The target is the glycine cleavage system H protein.

Target sequence: MNIPDNLRYTKDHEWIKLLEDGLTALVGITDFAQSELGDIVFVETKPVGTKVAAHGTFGTVEAVKTVADLFAPAAGEIVEVNAGLDDAAIVNSDPYNEGWIVKMKLDNPADVEALLSPADYSALIGE

Starting antibody Fv, with heavy (H:) and light (L:) chains each numbered sequentially: VH: EVTLKESGPALVKPTQTLTLTCTFSGFSATSSSFSVGWIRQPPGKALEWLANIYRNDRKFYNPSLKNRLTISKDTSKNQVVLTMTNMDPVDTATYYCARLYLKYMVVWGQGTMVTVSS VL: DIQMTQSPSSLSASVGDRVTITCLASEDIHDRLAWYQQKPGKAPKLLIYAADTLQSGVPSRFSGSGSGTDYTLTISSLQPEDFATYYCQQKYEVPLTFGGGTKVEIK

In silico complex, binder last:
């Protein structure tokens, strides 16, 4: 499984990437999560402007076989939804780059450092 | 307003193939959220899910019936078609199409009763 | 496959009564549960999704609760138009499966 070194992870298989402004972050699901879900047919998110608590639901992924909630890795506000998700299959094919789901303005960007490191996440899914 | 309407034969003989058409309006087959499914209900009995189809032509069938079912869509006609082969009297039911959202049946058609008998 | 067991299969109640219907899943479905109402000769209508969230236009006397494997539909004060059959449905995994239904009759 691909687990980029520049991201932080959750036990619910979300990734977060703090952007260069130090205030906003991209959020998506991991390569492991997309492989376990199988073919993704639709991604729903809460609208831009929604405030979401840490571990709060910010959206839903519909795969052919199941539906899974998307949990915010850290508290913040949704400021952008990826327009590329009109083709939901990008979450399967490119989960870490084109397949990002939301951009969030974080309440406290330092919270990202408390999330799972790439090594800790690798141990979680490799067990 | 979202509507769906089922059409097809009311009577089918055993071993024949059933073809049902769902004609819908108020939503687009090209929408990223597009999802339509088929559900049946034998008289006086519980509902049984049959199949779903999605915008990108992804499909999933009830495994107990998957060798008998085919679902397709015609985006230009706003139609979804279900074909079920080798009909048997136990397949007598009301057949519904529905708009699905995240696998909930949010709007149902009126249903069409199909009787399978000789 | 996830089995959905509804109880009771039928009940009789008076207008104004509190009615409770239960739905048991054979495994944890993580709140991925809907409730539908079906009147005789009509298509089902979605009442509740995500176990506890009312669909738009559904009267507030309907509520859903539960988690894990155990879910409940409650009608706080039964009205004449509520006499119908009620179905639960799980969407945690395909095949999508329904409970056997609960027929609510007015005494």
């Amino acid at each position: 499984m691909n687990i980029p070194d520049n991201l932080r992870y959750t036990k619910d298989h979300e990734w977060i990437k703090l952007l260069e402004d130090g205030l906003t972050a991209l959020v998506g699901i991991t390569d492991f999560a997309q492989s376990e879900l199988g073919d993704i047919v639709f991604v729903e998110t809460k609208p831009v402007g929604t405030k979401v608590a840490a571990h709060g639901t910010f959206g839903t992924v519909e795969a052919v076989k199941t539906v899974a909630d998307l949990f915010a890795p850290a508290a913040g506000e949704i400021v952008e939804v990826n327009a590329g998700l009109d083709d939901a299959a990008i979450v399967n094919s490119d989960p870490y780059n084109e397949g990002w789901i939301v951009k969030m303005k974080l309440d406290n960007p330092a919270d990202v450092e408390a999330l799972l490191s790439p090594a800790d996440y690798s141990a979680l899914i490799g067990e | 307003e979202v509507t769906l309407k089922e059409s097809g034969p009311a009577l089918v003989k055993p071993t024949q193939t059933l073809t049902l058409t769902c004609t819908f309006s108020g939503f687009s087959a090209t929408s990223s959220s597009f999802s339509v499914g088929w559900i049946r209900q034998p008289p006086g009995k519980a509902l049984e899910w049959l199949a779903n189809i999605y915008r990108n032509d992804r499909k999933f069938y009830n495994p107990s019936l998957k060798n008998r079912l085919t679902i397709s869509k015609d985006t230009s006609k706003n139609q979804v078609v279900l074909t079920m082969t080798n009909m048997d009297p136990v397949d007598t039911a009301t057949y519904y199409c529905a708009r699905l959202y995240l696998k909930y049946m949010v709007v149902w058609g009126q249903g069409t009763m199909v009787t399978v008998s000789s | 496959d996830i089995q959905m067991t509804q109880s009771p299969s039928s009940l009789s109640a008076s207008v104004g009564d509190r009615v409770t219907i239960t739905c048991l899943a054979s495994e944890d479905i993580h709140d991925r549960l809907a409730w539908y109402q079906q009147k005789p000769g009509k298509a089902p209508k979605l009442l509740i999704y995500a176990a506890d969230t009312l669909q738009s236009g559904v009267p507030s006397r309907f509520s859903g609760s539960g988690s894990g494997t155990d879910y409940t539909l409650t009608i706080s004060s039964l009205q004449p138009e509520d006499f119908a059959t009620y179905y639960c449905q799980q969407k945690y995994e395909v095949p999508l499966t329904f409970g056997g239904g609960t027929k609510v009759e007015i005494k």

All structures and changes in binding described here are computed predictions, not laboratory measurements.

## Trial 1: H:L102V

The substitution H:L102V, in CDR-H3, is predicted to destabilize the complex severely. In the starting design, the leucine rests against target strand residues F42 and T60. With valine, the antibody cannot be placed reliably, so its new contacts are unknown. The shorter, β-branched side chain may fail to reach this patch. The starting design remains the template.

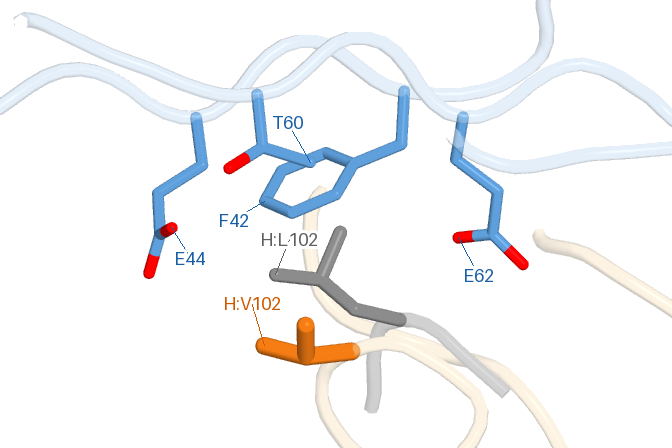
H:L102V, overlaid on the template's pose near target F42, E44, T60 and E62, with the old side chain gray, the new one orange and target residues blue. The close-ups each come from a single predicted structure, whose polar contacts are dashed; only those that persist from model to model count as bonds in the text.

## Trial 2: L:R32K

In CDR-L1, L:R32K gives a better predicted binder. Arginine forms a salt bridge with target D69 and a hydrogen bond to the backbone of target V67. Lysine keeps the salt bridge and lies against V67 instead. Its slimmer tip may fit more easily here, although this exchange of contacts does not clearly explain the gain. The variant becomes the template.

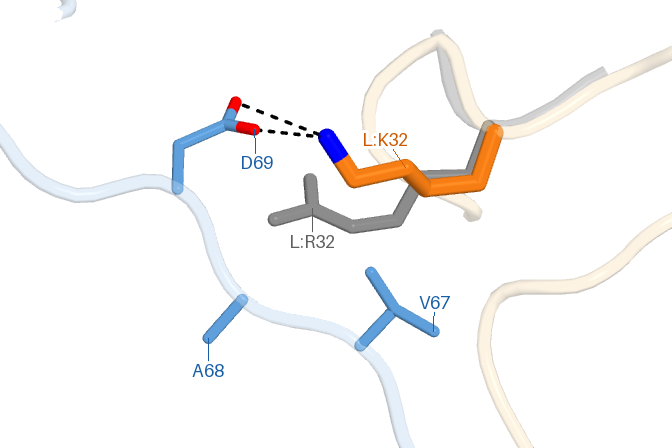
L:R32K beside target V67, A68 and D69.

## Trial 3: L:Y92F

Predicted stability is essentially unchanged by L:Y92F in CDR-L3. Both residues hydrogen-bond to target T66 through their own backbone, which probably explains why the tyrosine hydroxyl is dispensable. The template keeps tyrosine.

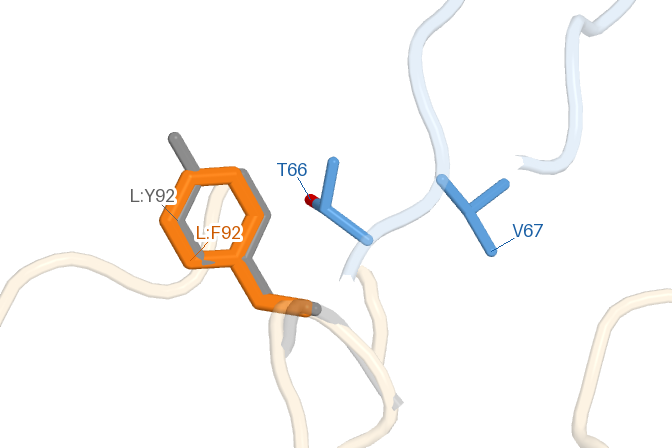
L:Y92F with target T66 and V67.

## Trial 4: H:R58A and H:F60P

Together, the CDR-H2 substitutions H:R58A and H:F60P are predicted to stabilize the complex. H:R58 lies against target D39, V41 and V64 and forms a salt bridge with D39, whereas alanine only grazes the valines. H:F60 contacts target V64 and K65, and proline retains the V64 contact.

Losing contacts does not account for a gain. Proline may favor a useful backbone shape, or smaller side chains may relieve crowding, but neither substitution can be credited separately. Both enter the template.

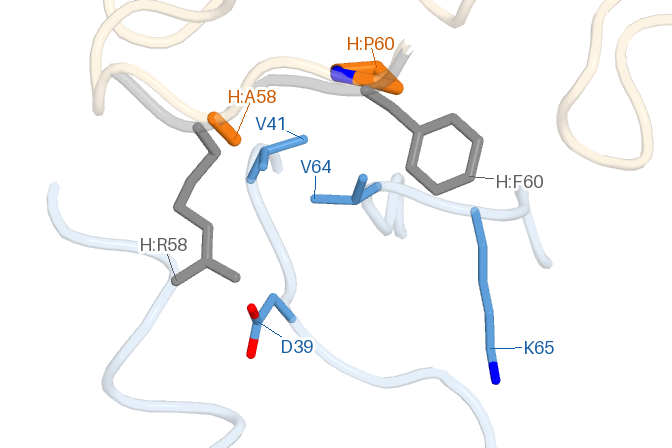
H:R58A and H:F60P near target D39, V41, V64 and K65.

## Trial 5: H:K103M

A far poorer predicted binder results from H:K103M in CDR-H3. The lysine sits against target E62, T66 and V67, forms a salt bridge with E62, and hydrogen-bonds to the backbone of target A63 and V64. Methionine preserves the packing but none of the polar interactions. This suggests that the charged amino group, which can engage a carboxylate and backbone carbonyls at once, supplies much of the residue's value. Lysine stays.

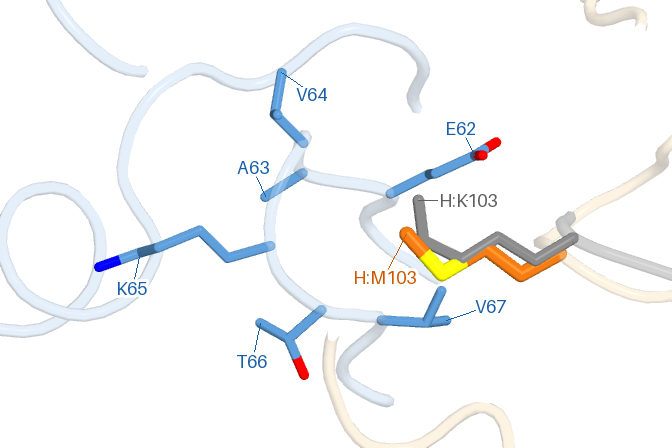
H:K103M alongside target residues E62 through V67.

## Trial 6: L:Y92R

With L:Y92R, predicted binding stays about level with the template. The backbone hydrogen bond to target T66 survives the switch from an aromatic to a charged side chain. Elsewhere, H:L102 picks up a contact with target E44, without evident benefit. The substitution is not kept.

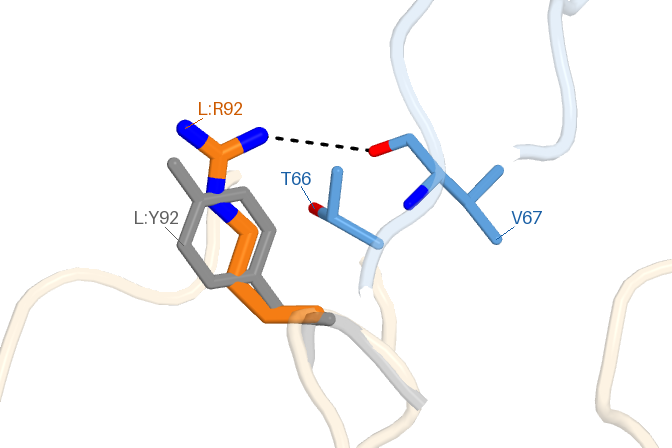
L:Y92R next to target T66 and V67.

## Trial 7: H:R55K and H:Y101R

Pairing H:R55K in CDR-H2 with H:Y101R in CDR-H3 is predicted to destabilize the complex. H:R55 engages target helix residue D86 through packing, a salt bridge and a hydrogen bond to its backbone. Lysine keeps only the hydrogen bond, while H:S32 comes into contact with D86.

H:Y101 rests on target F42 and E44 and hydrogen-bonds to E44. Arginine replaces all this with a salt bridge to E44. The new charge pair may be a poor trade for aromatic packing, though this trial alone cannot divide the blame. Neither substitution is adopted.

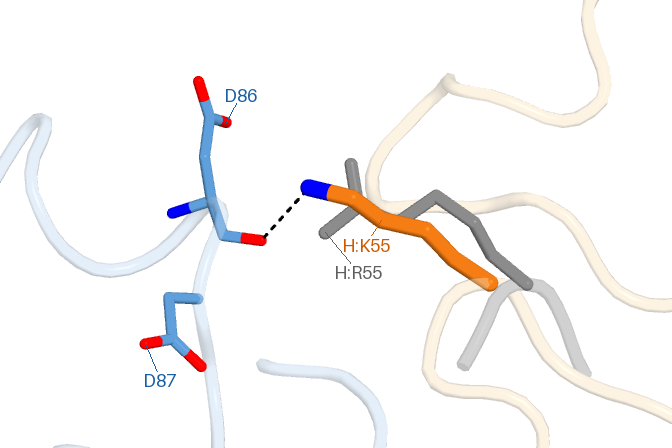
H:R55K near target D86 and D87.

## Trial 8: H:K103R and L:V94L

The variant carrying H:K103R and, in CDR-L3, L:V94L is a much poorer predicted binder. Arginine still touches target T66 and V67, but loses the E62 salt bridge and bonds to the backbone of V64 and K65 instead of A63 and V64. L:V94 contacts target K65 and shares a backbone-to-backbone hydrogen bond with it, whereas leucine only brushes V64 and K65. The hydrogen bond from H:Y101 to target E44 also disappears.

Either larger side chain could be disturbing a close fit around this target loop. The template is unchanged.

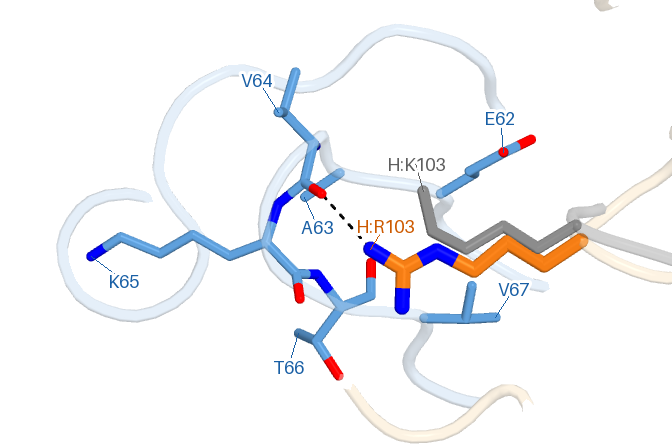
H:K103R with the target stretch from E62 to V67.

## Trial 9: L:Y92H

L:Y92H has little predicted effect on the complex. Histidine maintains the backbone hydrogen bond to target T66. Meanwhile, L:K32 exchanges its salt bridge with target D69 for a hydrogen bond to the backbone of target V67, hinting that this charge pair is replaceable. Tyrosine remains in the template.

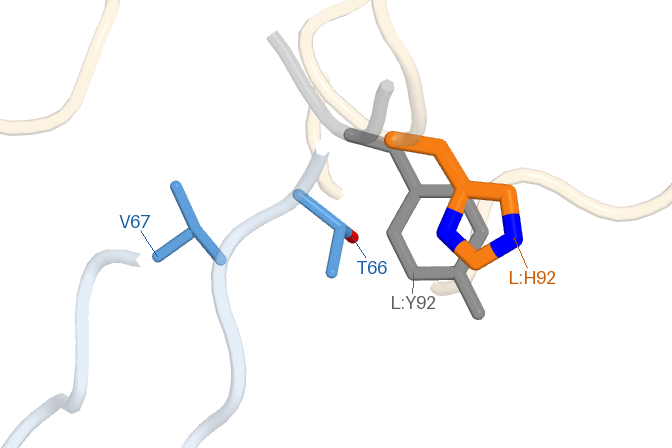
L:Y92H beside target T66 and V67.

## Trial 10: H:V36I and L:Y92R

Combining H:V36I in CDR-H1 with L:Y92R yields a comparable predicted binder. Neither valine nor isoleucine at H:36 makes a lasting contact with the target. L:R92 keeps the backbone bond to target T66 and adds a hydrogen bond to the backbone of target V67. Since L:Y92R alone is also neutral, H:V36I appears to matter little. Neither is carried forward.

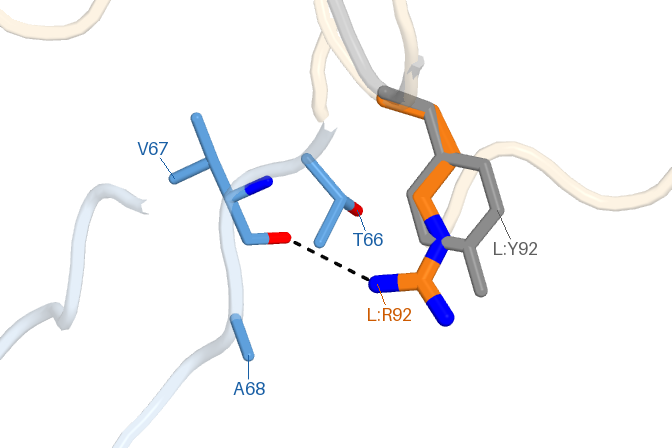
L:Y92R with target T66, V67 and A68.

## Trial 11: L:Y92L

The complex is predicted to be about as stable with L:Y92L as without it. Leucine's backbone holds the bond to target T66 and gains one to the backbone of target V67. Tolerance of aromatic, charged and aliphatic residues suggests that this position works mainly through its main chain. The template stays as it is.

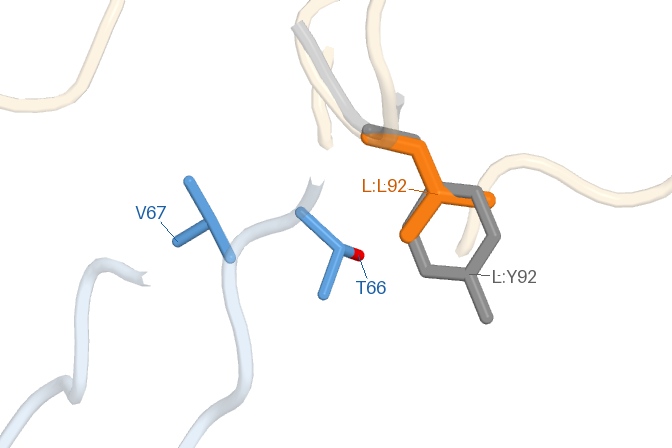
L:Y92L near target T66 and V67.

## Trial 12: H:R55K

On its own, H:R55K is predicted to be roughly neutral. Lysine retains both the salt bridge to target D86 and the hydrogen bond to its backbone. Arginine's packing against D86 is lost, but H:S32 now touches that residue. Either cation seems adequate, which points to H:Y101R as the likelier cause of the loss in trial 7. The template keeps H:R55.

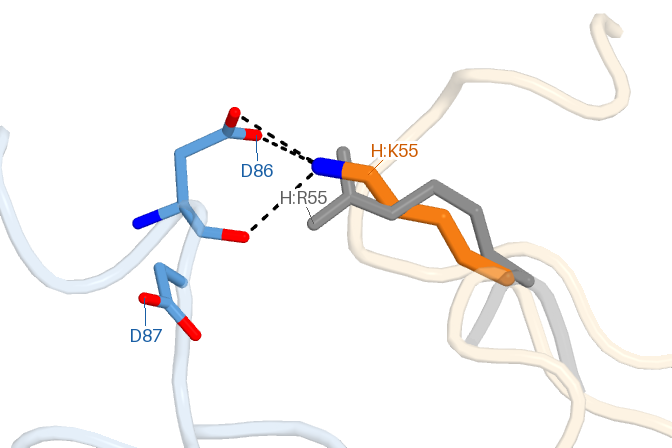
H:R55K beside target D86 and D87.

## Trial 13: L:K91A

Shortening a CDR-L3 side chain with L:K91A is predicted to stabilize the complex. Lysine lies against target V67, which alanine scarcely reaches. Its neighbors gain, however: L:Y92 forms a backbone-to-backbone hydrogen bond with V67, and L:E93 settles against target T66. Removing the long side chain plausibly lets the loop sit closer to the target. This variant becomes the template.

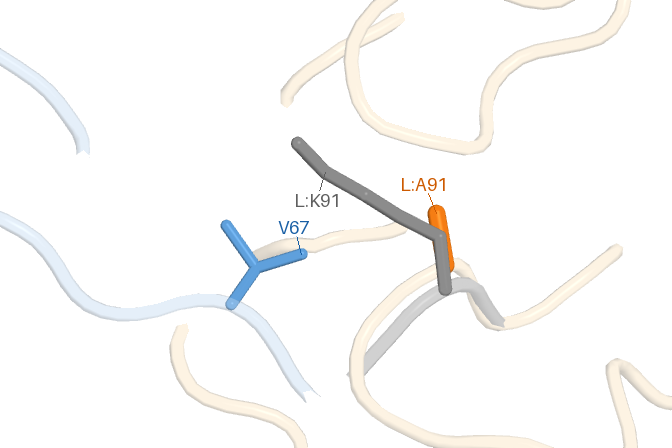
L:K91A next to target V67.

## Trial 14: H:R55K and H:P60V

Introducing H:R55K and H:P60V into CDR-H2 makes neither a better nor a poorer predicted binder. Lysine again preserves the polar interactions with target D86, and H:S32 again touches it. Valine contacts target V64 as proline does, so either compact nonpolar residue seems to serve. The pair is set aside.

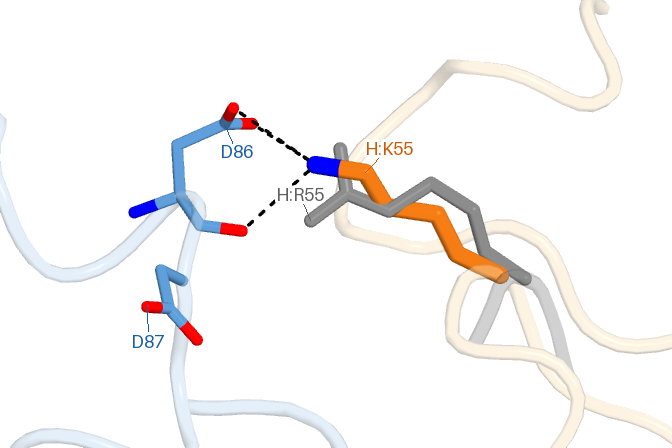
H:R55K with target D86 and D87.

## Trial 15: L:Y92R and L:E93I

Predicted stability hardly moves when L:Y92R is joined by L:E93I. Arginine keeps the backbone hydrogen bonds to target T66 and V67. Glutamate rests against T66, whereas isoleucine only skims target K65 and T66, suggesting that this packing contributes little. The template is retained.

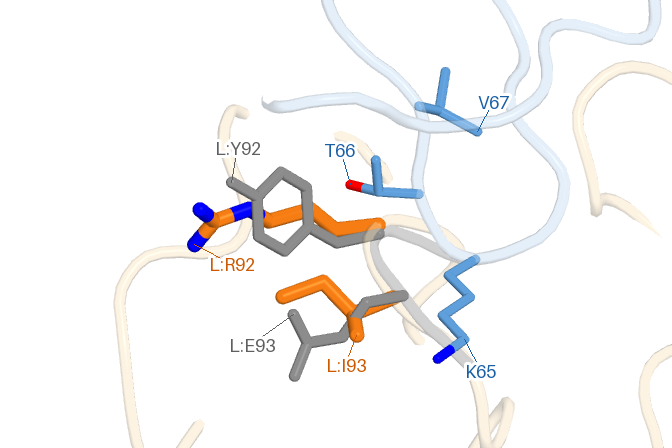
L:Y92R and L:E93I near target K65, T66 and V67.

## Trial 16: H:Y101F and H:K103G

The CDR-H3 pair H:Y101F and H:K103G produces a poorer predicted binder. Phenylalanine stays against target F42 but loses tyrosine's packing and hydrogen bond with target E44. Glycine gives up the whole lysine network, leaving only a faint contact with target E62. H:L102 gains contacts with target E44 and E62, while H:R55 loses its packing against target D86.

The missing lysine is a plausible cause, given trial 5, but the two substitutions are not separated here. The contacts do not explain why this loss is milder than that one. Neither substitution is kept.

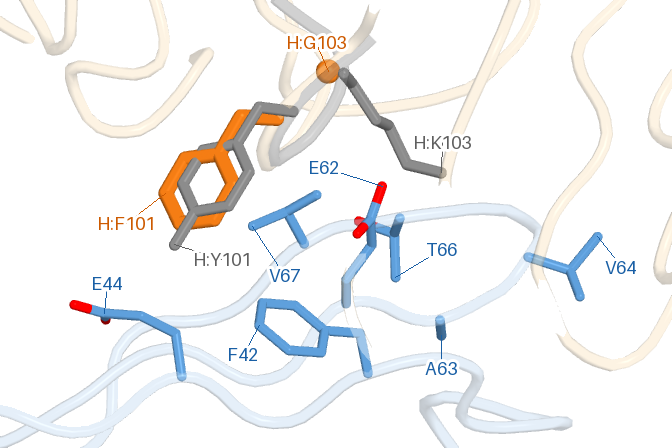
H:Y101F and H:K103G among target F42, E44, E62, A63, V64, T66 and V67.

## What the target wants from a binder

The best design of the series is the template from trial 13, carrying H:R58A, H:F60P, L:R32K and L:K91A. It is a far better predicted binder than the start, and its interface is modelled with confidence.

Final sequence: VH: EVTLKESGPALVKPTQTLTLTCTFSGFSATSSSFSVGWIRQPPGKALEWLANIYRNDAKPYNPSLKNRLTISKDTSKNQVVLTMTNMDPVDTATYYCARLYLKYMVVWGQGTMVTVSS VL: DIQMTQSPSSLSASVGDRVTITCLASEDIHDKLAWYQQKPGKAPKLLIYAADTLQSGVPSRFSGSGSGTDYTLTISSLQPEDFATYYCQQAYEVPLTFGGGTKVEIK

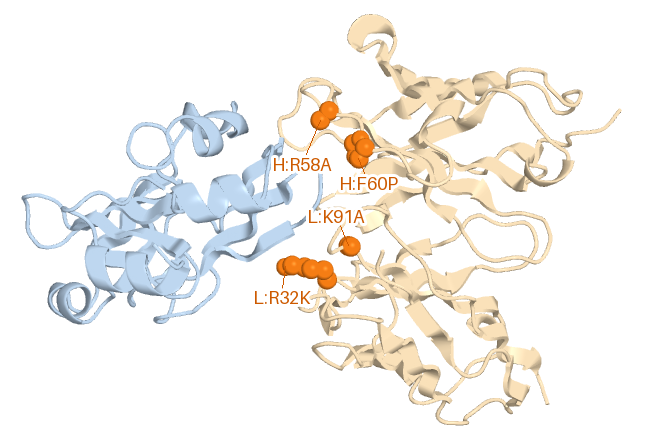
The final complex, with the target pale blue, the binder pale orange and side chains that differ from the start as orange spheres.

The predictions favor an interface centered on CDR-H3. They call for lysine at H:103, pairing with target E62 and the backbone of A63 and V64, and leucine at H:102, covering target F42 and T60. Tyrosine at H:101 suits target F42 and E44, although it is varied only alongside other substitutions. H:S33 on target F42 and H:Y54 on target V41 and E62 add contacts whose importance is untested.

Around this center, the modelled interface accepts arginine or lysine at H:55 opposite target D86 and prefers lysine to arginine at L:32 near target D69. It favors alanine at L:91, and alanine at H:58 together with a compact nonpolar residue at H:60. CDR-L3 holds target K65 to V67 largely through the backbone of L:92 and L:V94, leaving wide freedom for the L:92 side chain.

The predictions argue against shortening H:L102 or replacing H:K103, and less directly against arginine at H:101. Leucine at L:94 also deserves caution, though its effect is never isolated.